# Fitting a minibinder to the helix and strand edge of GspJ

How can one small protein cover a surface that mixes oily side chains, polar amides, charged groups and the backbone of a β-strand? Nonpolar groups gain from being buried, while polar groups need new partners to replace the water they lose. That is the problem at this site on GspJ, a minor pseudopilin of the type II secretion system in Gammaproteobacteria.

The target sequence: KLNLMQQTMSFLTHDLTQMMPRPVRGEQGQREPALLAGAGVLASESEGMRFVRGGVVNPLMRLPRSNLLTVGYRIHDGYLERLSWPLTDAAGSVKPTTQKLIPADSLRLQFYDGTRWQESWSSVQAIPVAVRMTLHSPQWGEIERIWLLRGPQLSCSPHHQNAEWHWSWC

The starting binder, 80 residues long: MSIEQVAKRFFDEMGAYSIEKISDDLWQLFFQHEGKDLYLFVQKNKESTPEKPIYDIRIVDKNTGELVIEFRLRPPPAPQ

The predicted pose of the binder on its target:
Amino acid sequence: KLNLMQQTMSFLTHDLTQMMPRPVRGEQGQREPALLAGAGVLASESEGMRFVRGGVVNPLMRLPRSNLLTVGYRIHDGYLERLSWPLTDAAGSVKPTTQKLIPADSLRLQFYDGTRWQESWSSVQAIPVAVRMTLHSPQWGEIERIWLLRGPQLSCSPHHQNAEWHWSWC
Amino acid sequence: MSIEQVAKRFFDEMGAYSIEKISDDLWQLFFQHEGKDLYLFVQKNKESTPEKPIYDIRIVDKNTGELVIEFRLRPPPAPQ
């Protein structure tokens, strides 16, 4: 009953706007950047990304890290797929929860560093100011959106300034 | 795809209750999601051409006017 397009945009918005500048440990103990993105990430058939987000509520148990989640996005078998992992001491052996989102055959990511858009993200601990995602869906064509991850303390709601309407970053 | 074709596709995919042509460049849909009343607008972008159509999609909370989701769509050609 839930519309896939709305579900997809809701997941992306909640995940991306809560991205944390938190490097992680890989399965082999190696240090990985806070935002890992690029061609083949998460075995994507296109580009992919993986990062840690906050703001997750765990109603069963409240632990010091219960509000954290590792999430990933990739193209897999003709769909945009969301992956999620709980941050637990059993890392490395935990299989992610996967969710099939809208049909899509390509995913392109660009990152705003505060000055210019880049095709890759090389910082270990920093996260971008904004992410631009471009999806190609056979059903919908090209879908493009920008999310603000960090920057000025602005709301996502429109506001009135100097007799003009303005949209805050969201 | 034309603006009408895009709007009708969203009507079906969102399970919308109503669909209305506001102008040649703007269509409005109404639907509910998680107990909220929402509008979906399909707006033809000023740079849109018949050969390369571009639509701005906006979902707005009906009661507050708050923008919930916004993205740009370059739809595929219509099937003939």
């Amino acid at each position: 009953k839930l519309n896939l397009m709305q579900q997809t945009m809701s997941f992306l918005t909640h995940d991306l706007t809560q991205m944390m500048p938190r490097p992680v440990r890989g399965e082999q103990g190696q240090r990985e950047p806070a935002l890992l993105a690029g061609a083949g990430v998460l075995a994507s058939e296109s580009e992919g990304m993986r990062f840690v987000r906050g703001g997750v509520v765990n109603p069963l148990m409240r632990l010091p890290r219960s509000n954290l989640l590792t999430v990933g996005y990739r193209i897999h078998d003709g769909y945009l797929e969301r992956l999620s992992w709980p941050l637990t001491d059993a890392a490395g052996s935990v299989k992610p929860t996967t969710q099939k989102l809208i049909p899509a055959d390509s995913l392109r990511l660009q990152f705003y560093d505060g000055t210019r858009w880049q095709e890759s993200w090389s910082s270990v601990q920093a996260i971008p100011v904004a992410v631009r995602m471009t999806l190609h869906s056979p059903q919908w064509g090209e879908i493009e959106r920008i999310w603000l991850l960090r920057g000025p303390q602005l709301s996502c709601s429109p506001h009135h300034q100097n007799a003009e309407w303005h949209w805050s970053w969201c | 795809m034309s603006i009408e074709q895009v709007a009708k596709r969203f009507f079906d995919e969102m399970g919308a209750y109503s669909i209305e042509k506001i102008s040649d460049d703007l269509w409005q849909l109404f639907f509910q999601h998680e107990g909220k009343d929402l509008y979906l607008f399909v707006q033809k972008n000023k740079e849109s051409t018949p050969e390369k159509p571009i639509y701005d999609i906006r979902i707005v909370d009906k009661n507050t006017g708050e923008l919930v989701i916004e993205f740009r769509l370059r739809p595929p050609p219509a099937p003939q």

All structures here are computed, and each change's effect is inferred from a predicted interface rather than measured. Every change is made in the binder, on top of the running best.

## The strand edge and the binder's first helix

What's the verdict on R72I, in the binder's fifth strand, where the arginine pairs backbone to backbone with the target's E144? Neutral: predicted binding is about unchanged, and the starting design remains the running best. Isoleucine keeps the backbone hydrogen bond and adds side-chain contact with E144. The main chain probably does most of the work here.

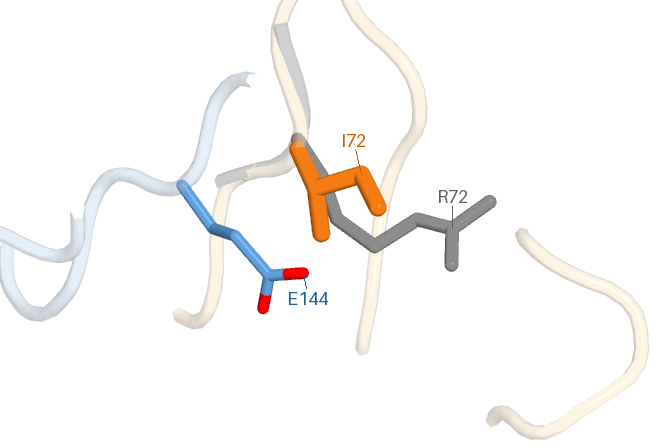
R72I beside the target's E144, with the old side chain in gray, the new one in orange and the target in blue. These views use one predicted model apiece and draw its polar contacts as dashes; the description keeps to bonds found in a majority of the models.

Does E13L+R72Y+R74H leave predicted binding better or worse? E13, in the first helix, hydrogen-bonds to the target's N3 and Q139 and rests on its W140. R72 pairs with the target's E144, while R74 pairs with its E142 and forms salt bridges to both glutamates. Far worse, with no reliable placement of the binder. Lost polar partners are a plausible cause, though the three changes cannot be separated.

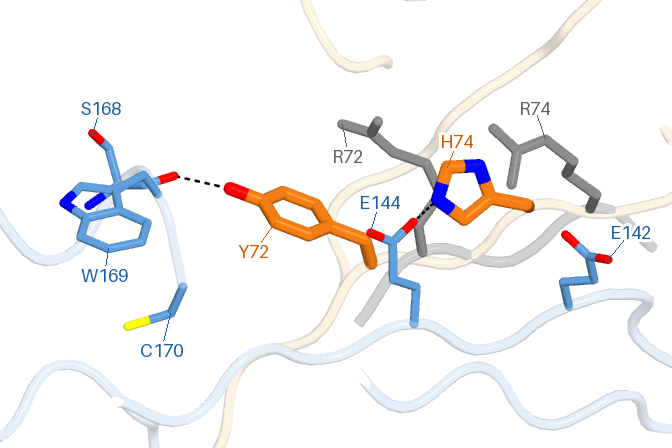
R74H and R72Y with the target's E142, E144, S168, W169 and C170.

True or false: M14F+E70P+R72I would boost predicted affinity? M14, in the first helix, touches the target's N3 and Q6, and the backbones of E70 and R72 bond to the target's R145 and E144. True: modelled affinity rises greatly, and all three changes enter the running best. P70 and I72 preserve the backbone bonds, and I72 leans on E144. F14 keeps the methionine's contacts and also reaches the target's M5 and W140. A ring spanning the target's helix and strand is an appealing explanation, especially as R72I alone is neutral, but the proline may contribute too.

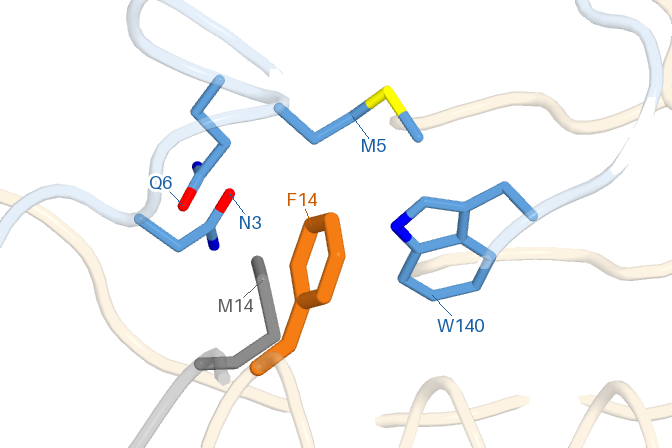
M14F among the target's N3, M5, Q6 and W140.

## Around the target's W140

What's the verdict on L73F, which enlarges a fifth-strand leucine lying against the target's W140? Strongly unfavourable: expected binding is much weaker, and no dependable complex emerges. Both side chains are hydrophobic, so shape is the likelier problem. A broad, rigid ring may not fit the space that leucine occupies.

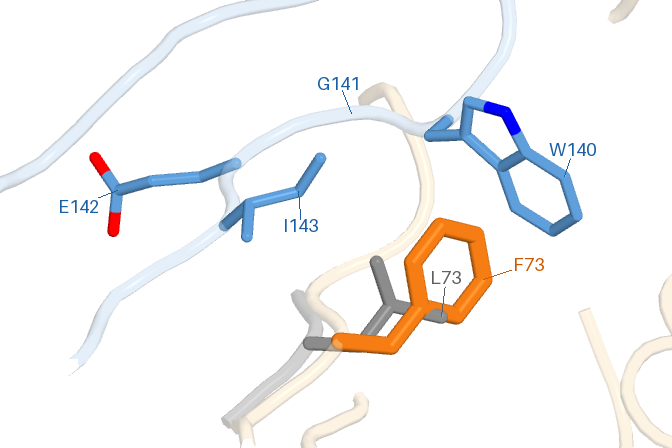
L73F laid onto the earlier design's pose, beside the target's W140, G141, E142 and I143.

Is F14D+F71L+L73F predicted to bind better or worse than the running best? F14 touches the target's N3, M5, Q6 and W140. In the fifth strand, F71 sits against the target's M5, M9 and I143, and L73 against its W140. Much worse, and the binder's position is too uncertain to read contacts from. Burying an aspartate and shrinking F71 could both be costly, but L73F already causes a large drop by itself.

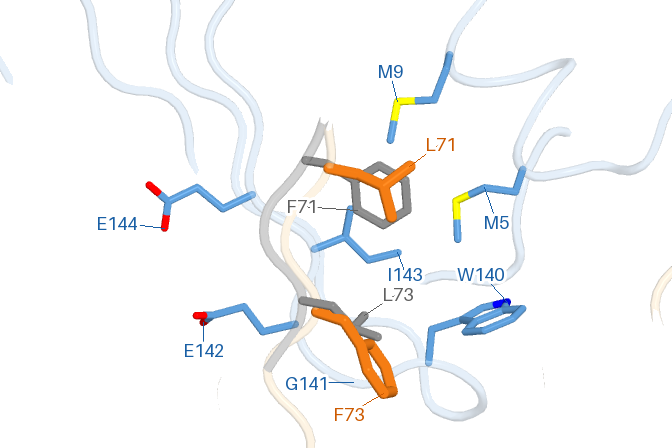
F71L and L73F overlaid on the earlier pose, with the target's M5, M9 and W140 through E144.

True or false: E13M would raise computed affinity, replacing a glutamate that hydrogen-bonds to the target's Q139 and lies against its W140? False: predicted affinity falls steeply, leaving no trustworthy arrangement of the two chains. Methionine offers similar length and a greasy surface but is a poor hydrogen-bond acceptor, which suggests that the glutamate's polar tip matters.

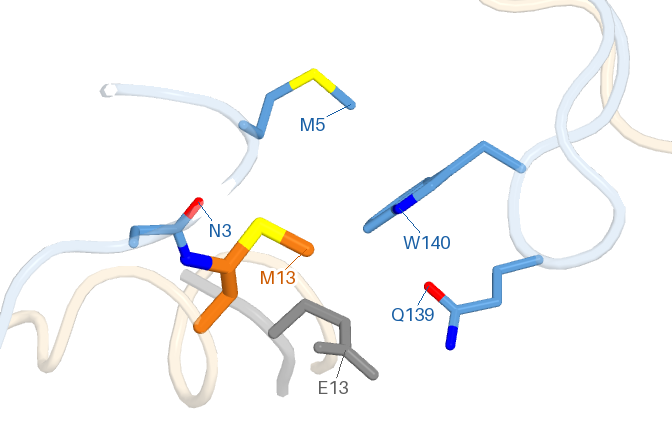
E13M with the target's N3, M5, Q139 and W140.

## The binder's third strand and the following loop

What's the verdict on L38Q, where a leucine in the third strand only grazes the target's Q6? Favourable: predicted binding improves greatly, and Q38 joins the running best. The new glutamine hydrogen-bonds to Q6, and the binder's I59 now touches that residue too. An amide can both donate and accept hydrogen bonds, so it probably compensates Q6 for lost water in a way leucine cannot.

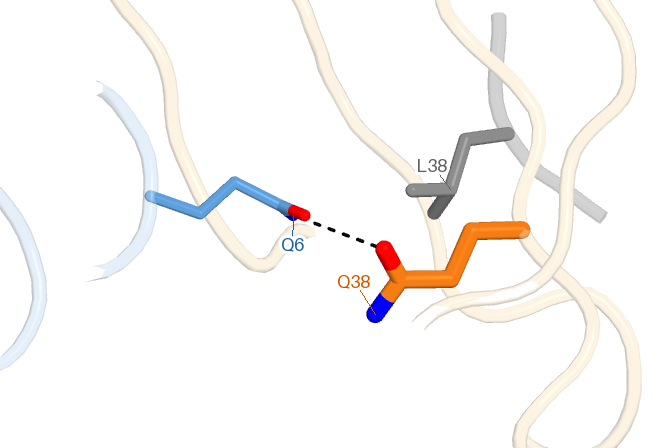
L38Q next to the target's Q6.

Does N45T, at a loop position with no lasting target contact, make modelled binding better or worse? Neither: it looks about equal, and N45 stays. Threonine makes no steady contact either. Elsewhere, F14 loses touch with the target's W140 and I72 with its E144, without evident cost, so individual contacts deserve a cautious reading.

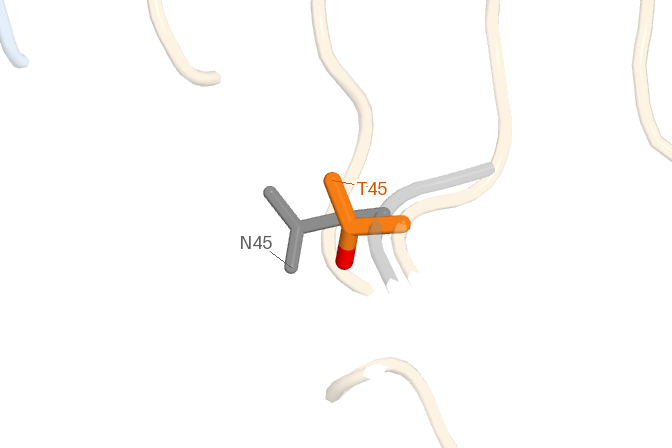
N45T, with the old binder laid onto the new pose and no target residue near enough to draw.

## Side chains along the pairing strand

True or false: R9P+F71V+L73V would strengthen predicted binding? R9, in the first helix, bonds to the backbone of the target's Q139 and touches its W140. F71 covers the target's M5, M9 and I143, and L73 meets its W140. False: expected affinity drops sharply, and the binder finds no convincing seat. Proline removes the arginine's hydrogen-bonding group and tends to break helices, while the valines may be too short to reach their partners. Any of these could be responsible.

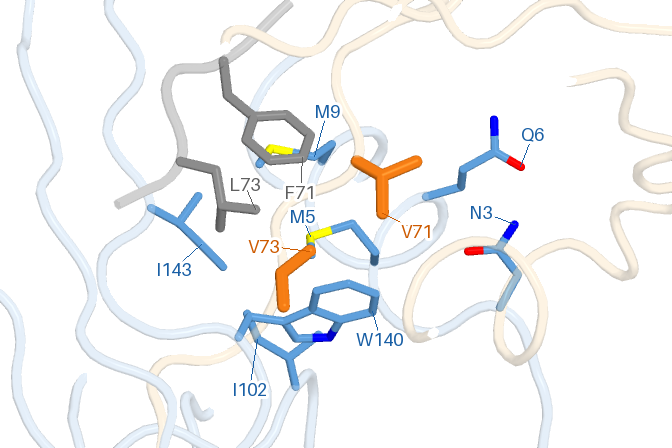
F71V and L73V superimposed on the earlier pose, near target residues including M5, M9, W140 and I143.

What's the verdict on I69Y+I72K+R74K, all in the fifth strand? I69 touches the target's Q6 and M9, I72 lies along its E144, and R74 forms salt bridges to its E142 and E144. Unfavourable, with far weaker predicted binding. The binder shifts: Y69 touches only M9, K72 keeps just its backbone bond, and K74 holds E142 but not E144. Contacts from F14 to the target's W140 and from I59 to Q6 also disappear. Extra positive charge near the glutamates seems insufficient, perhaps because lysine lacks arginine's broad, forked tip or because the tyrosine disturbs the fit.

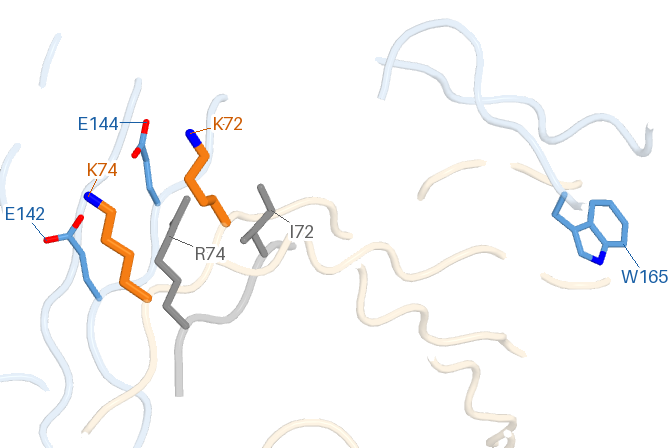
R74K and I72K with the target's E142, E144 and W165.

Is computed binding better or worse with R74A, which trims away the side chain bridging the target's E142 and E144? Far worse, with no well-defined complex. Alanine can still make backbone hydrogen bonds, so this single change points to the arginine side chain, most likely its charge and reach beside the acidic pair.

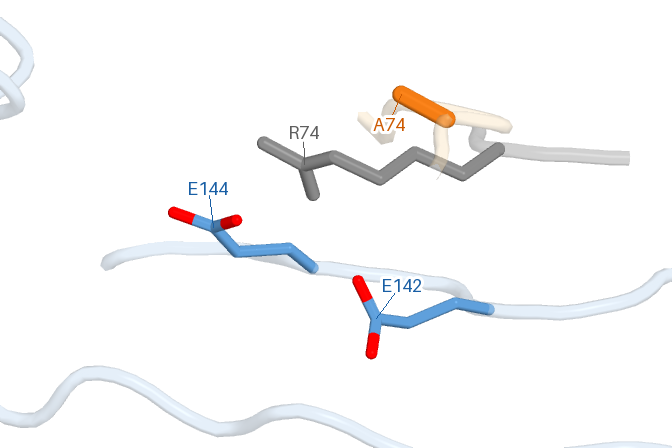
R74A laid onto the earlier pose, opposite the target's E142 and E144.

True or false: F10M+F71H+R74H would lift modelled affinity? F10, in the first helix, rests on the target's W140, F71 on its M5, M9 and I143, and R74 engages its E142 and E144. False: predicted affinity is much lower, and the docking is uncertain. Histidine is more polar than phenylalanine and usually lacks arginine's charge, so it may suit neither position. The share due to F10M is unknown.

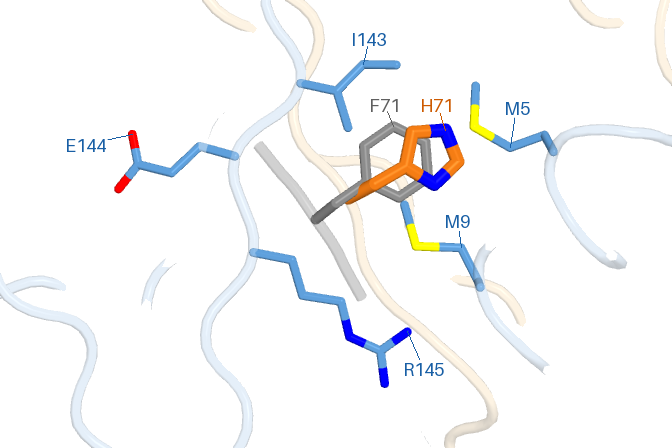
F71H overlaid on the earlier pose, with the target's M5, M9, I143, E144 and R145.

## From the target's helix to its R145

What's the verdict on F14L, which swaps the ring touching the target's N3, M5, Q6 and W140 for a smaller hydrophobic group? Unfavourable, with weaker predicted binding. Leucine gives up those contacts and meets the target's L2 instead. This supports the idea that phenylalanine's size and flat shape matter at position 14, beyond simple greasiness.

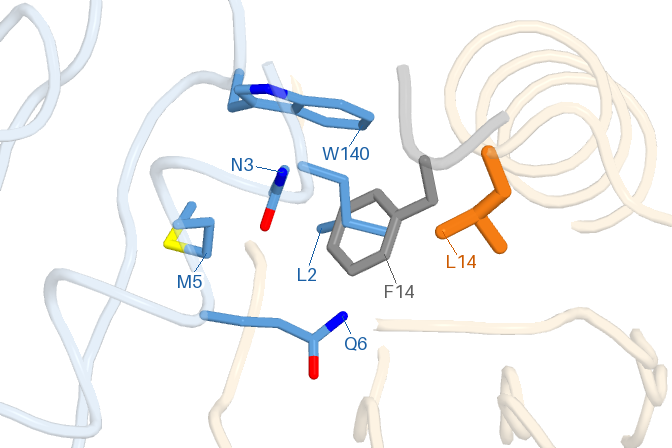
F14L among the target's L2, N3, M5, Q6 and W140.

Does F71Y, adding a hydroxyl to the ring that covers the target's M5, M9 and I143, leave expected binding better or worse? Worse. Tyrosine retains those neighbours and reaches the target's R145, but the target's Q6 loses its hydrogen bond from the binder's H33 and its contacts with I59 and I69. Accommodating the hydroxyl may nudge the binder's sheet away from Q6.

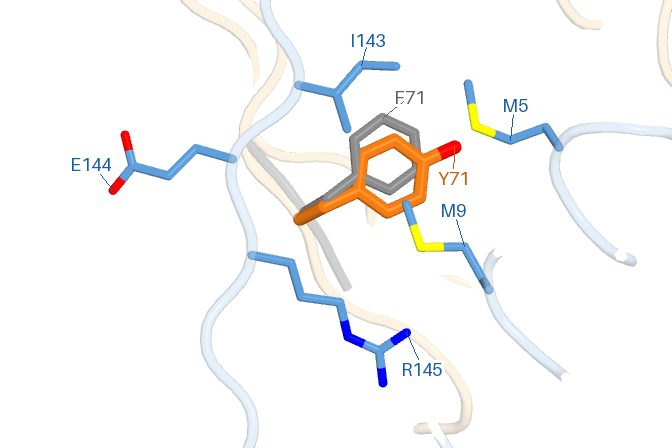
F71Y with the target's M5, M9, I143, E144 and R145.

True or false: E47D+I59Q+I69P would improve predicted affinity? E47 is a loop residue without a regular target partner, I59 in the fourth strand touches the target's Q6, and I69 touches its Q6 and M9. False: computed affinity falls a long way, and the binder moves. Neither D47 nor Q59 holds a contact. P69 meets the target's T13 and W147 and makes a backbone bond to its R145, which F71 now touches as well. Meanwhile Q38 loses its bond to Q6, and F14 leaves the target's N3 and W140. Replacing the isoleucines plausibly undoes the fit against the target's helix, though no change is tested alone.

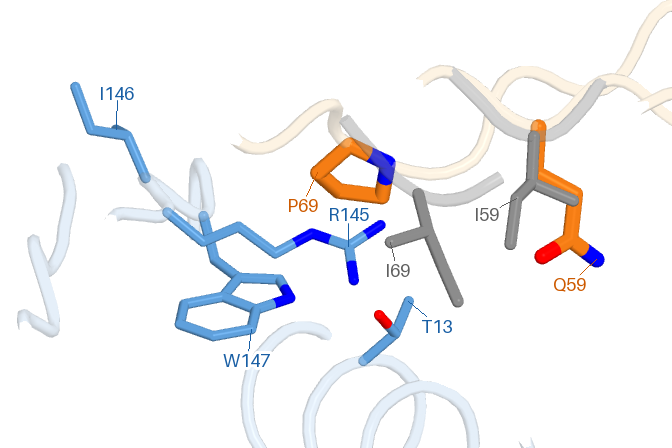
I69P and I59Q, with the old binder laid onto the new pose, near the target's T13, R145, I146 and W147.

What's the verdict on P70D, where the proline bonds through its backbone to the target's R145 and rests on its W167? Neutral: predicted binding holds about level, and P70 stays. Aspartate keeps the backbone bond and gains a salt bridge to R145, but leaves W167. The binder's I69 also reaches R145, and its N45 and I72 meet the target's H160, while the target's Q6 loses the H33 hydrogen bond and the I69 contact. Gains and losses may roughly cancel.

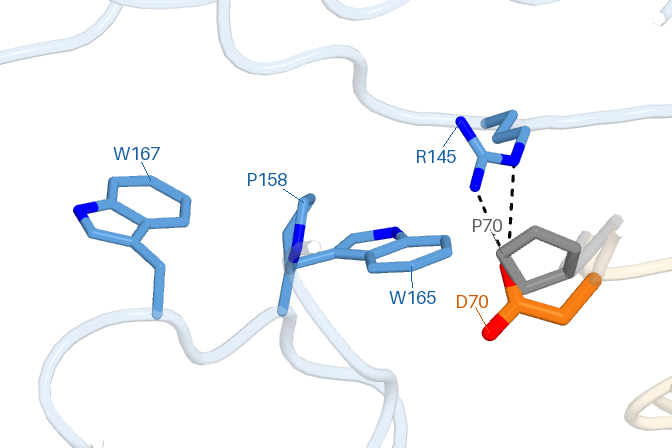
P70D beside the target's R145, P158, W165 and W167.

Would Q38T+F71Y+L73E be expected to bind better or worse than the running best? Q38 hydrogen-bonds to the target's Q6, F71 covers its M5, M9 and I143, and L73 lies on its W140. Far worse, with no credible bound arrangement. F71Y is harmful alone, threonine may fall short of Q6, and glutamate puts a charge where leucine supplies nonpolar surface. How the damage divides among them is unresolved.

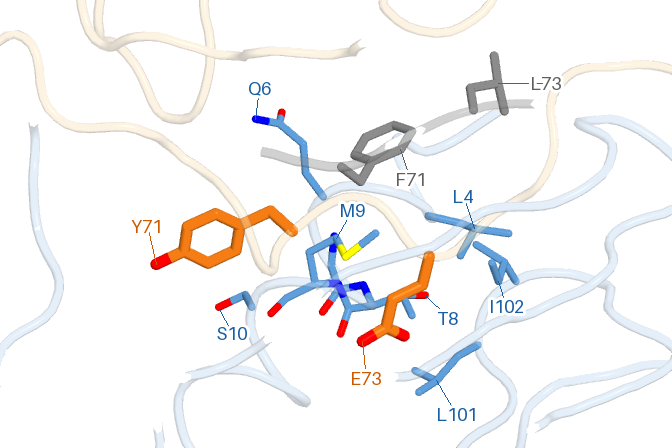
F71Y and L73E laid onto the earlier pose, with target residues including Q6, M9, L101 and I102.

## The interface as a whole

The best design overall carries M14F+L38Q+E70P+R72I. It is predicted to bind far better than the starting design, and its interface is modelled with confidence.

Its sequence: MSIEQVAKRFFDEFGAYSIEKISDDLWQLFFQHEGKDQYLFVQKNKESTPEKPIYDIRIVDKNTGELVIPFILRPPPAPQ

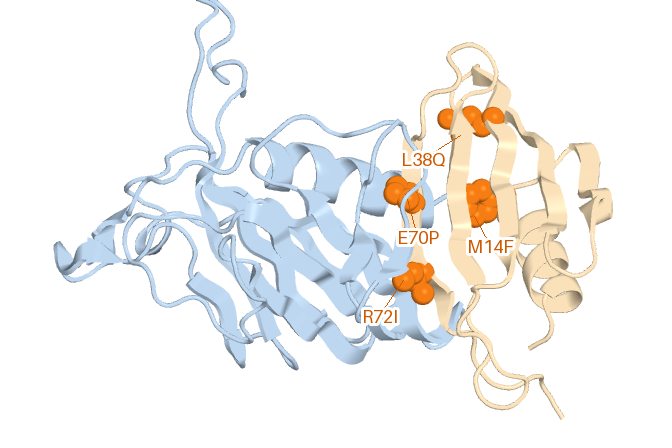
The final complex, with the target in pale blue, the binder in pale orange and side chains that differ from the start as orange spheres.

So what does GspJ want from a binder? The predictions favour a strand whose backbone, at positions 70, 72 and 74, hydrogen-bonds to the target's R145, E144 and E142. Position 70 accepts proline or aspartate and position 72 arginine or isoleucine, but position 74 does best with arginine, which reaches both glutamates.

They also favour closely fitted nonpolar side chains: phenylalanine at 14 between the target's helix and W140, phenylalanine at 71 over its M5, M9 and I143, and leucine at 73 against its W140. The binder's R9, F10 and P76 surround that tryptophan too, though none is tested alone. Polar target residues are best given polar partners, with the binder's E13 meeting Q139 and its Q38 and H33 meeting Q6, flanked by I59 and I69.

The predictions argue against enlarging L73 to a ring, shrinking F14, adding a hydroxyl to F71, or removing the charged ends of E13 and R74. New contacts elsewhere bring no predicted gain in the designs that also loosen the fit around the target's Q6.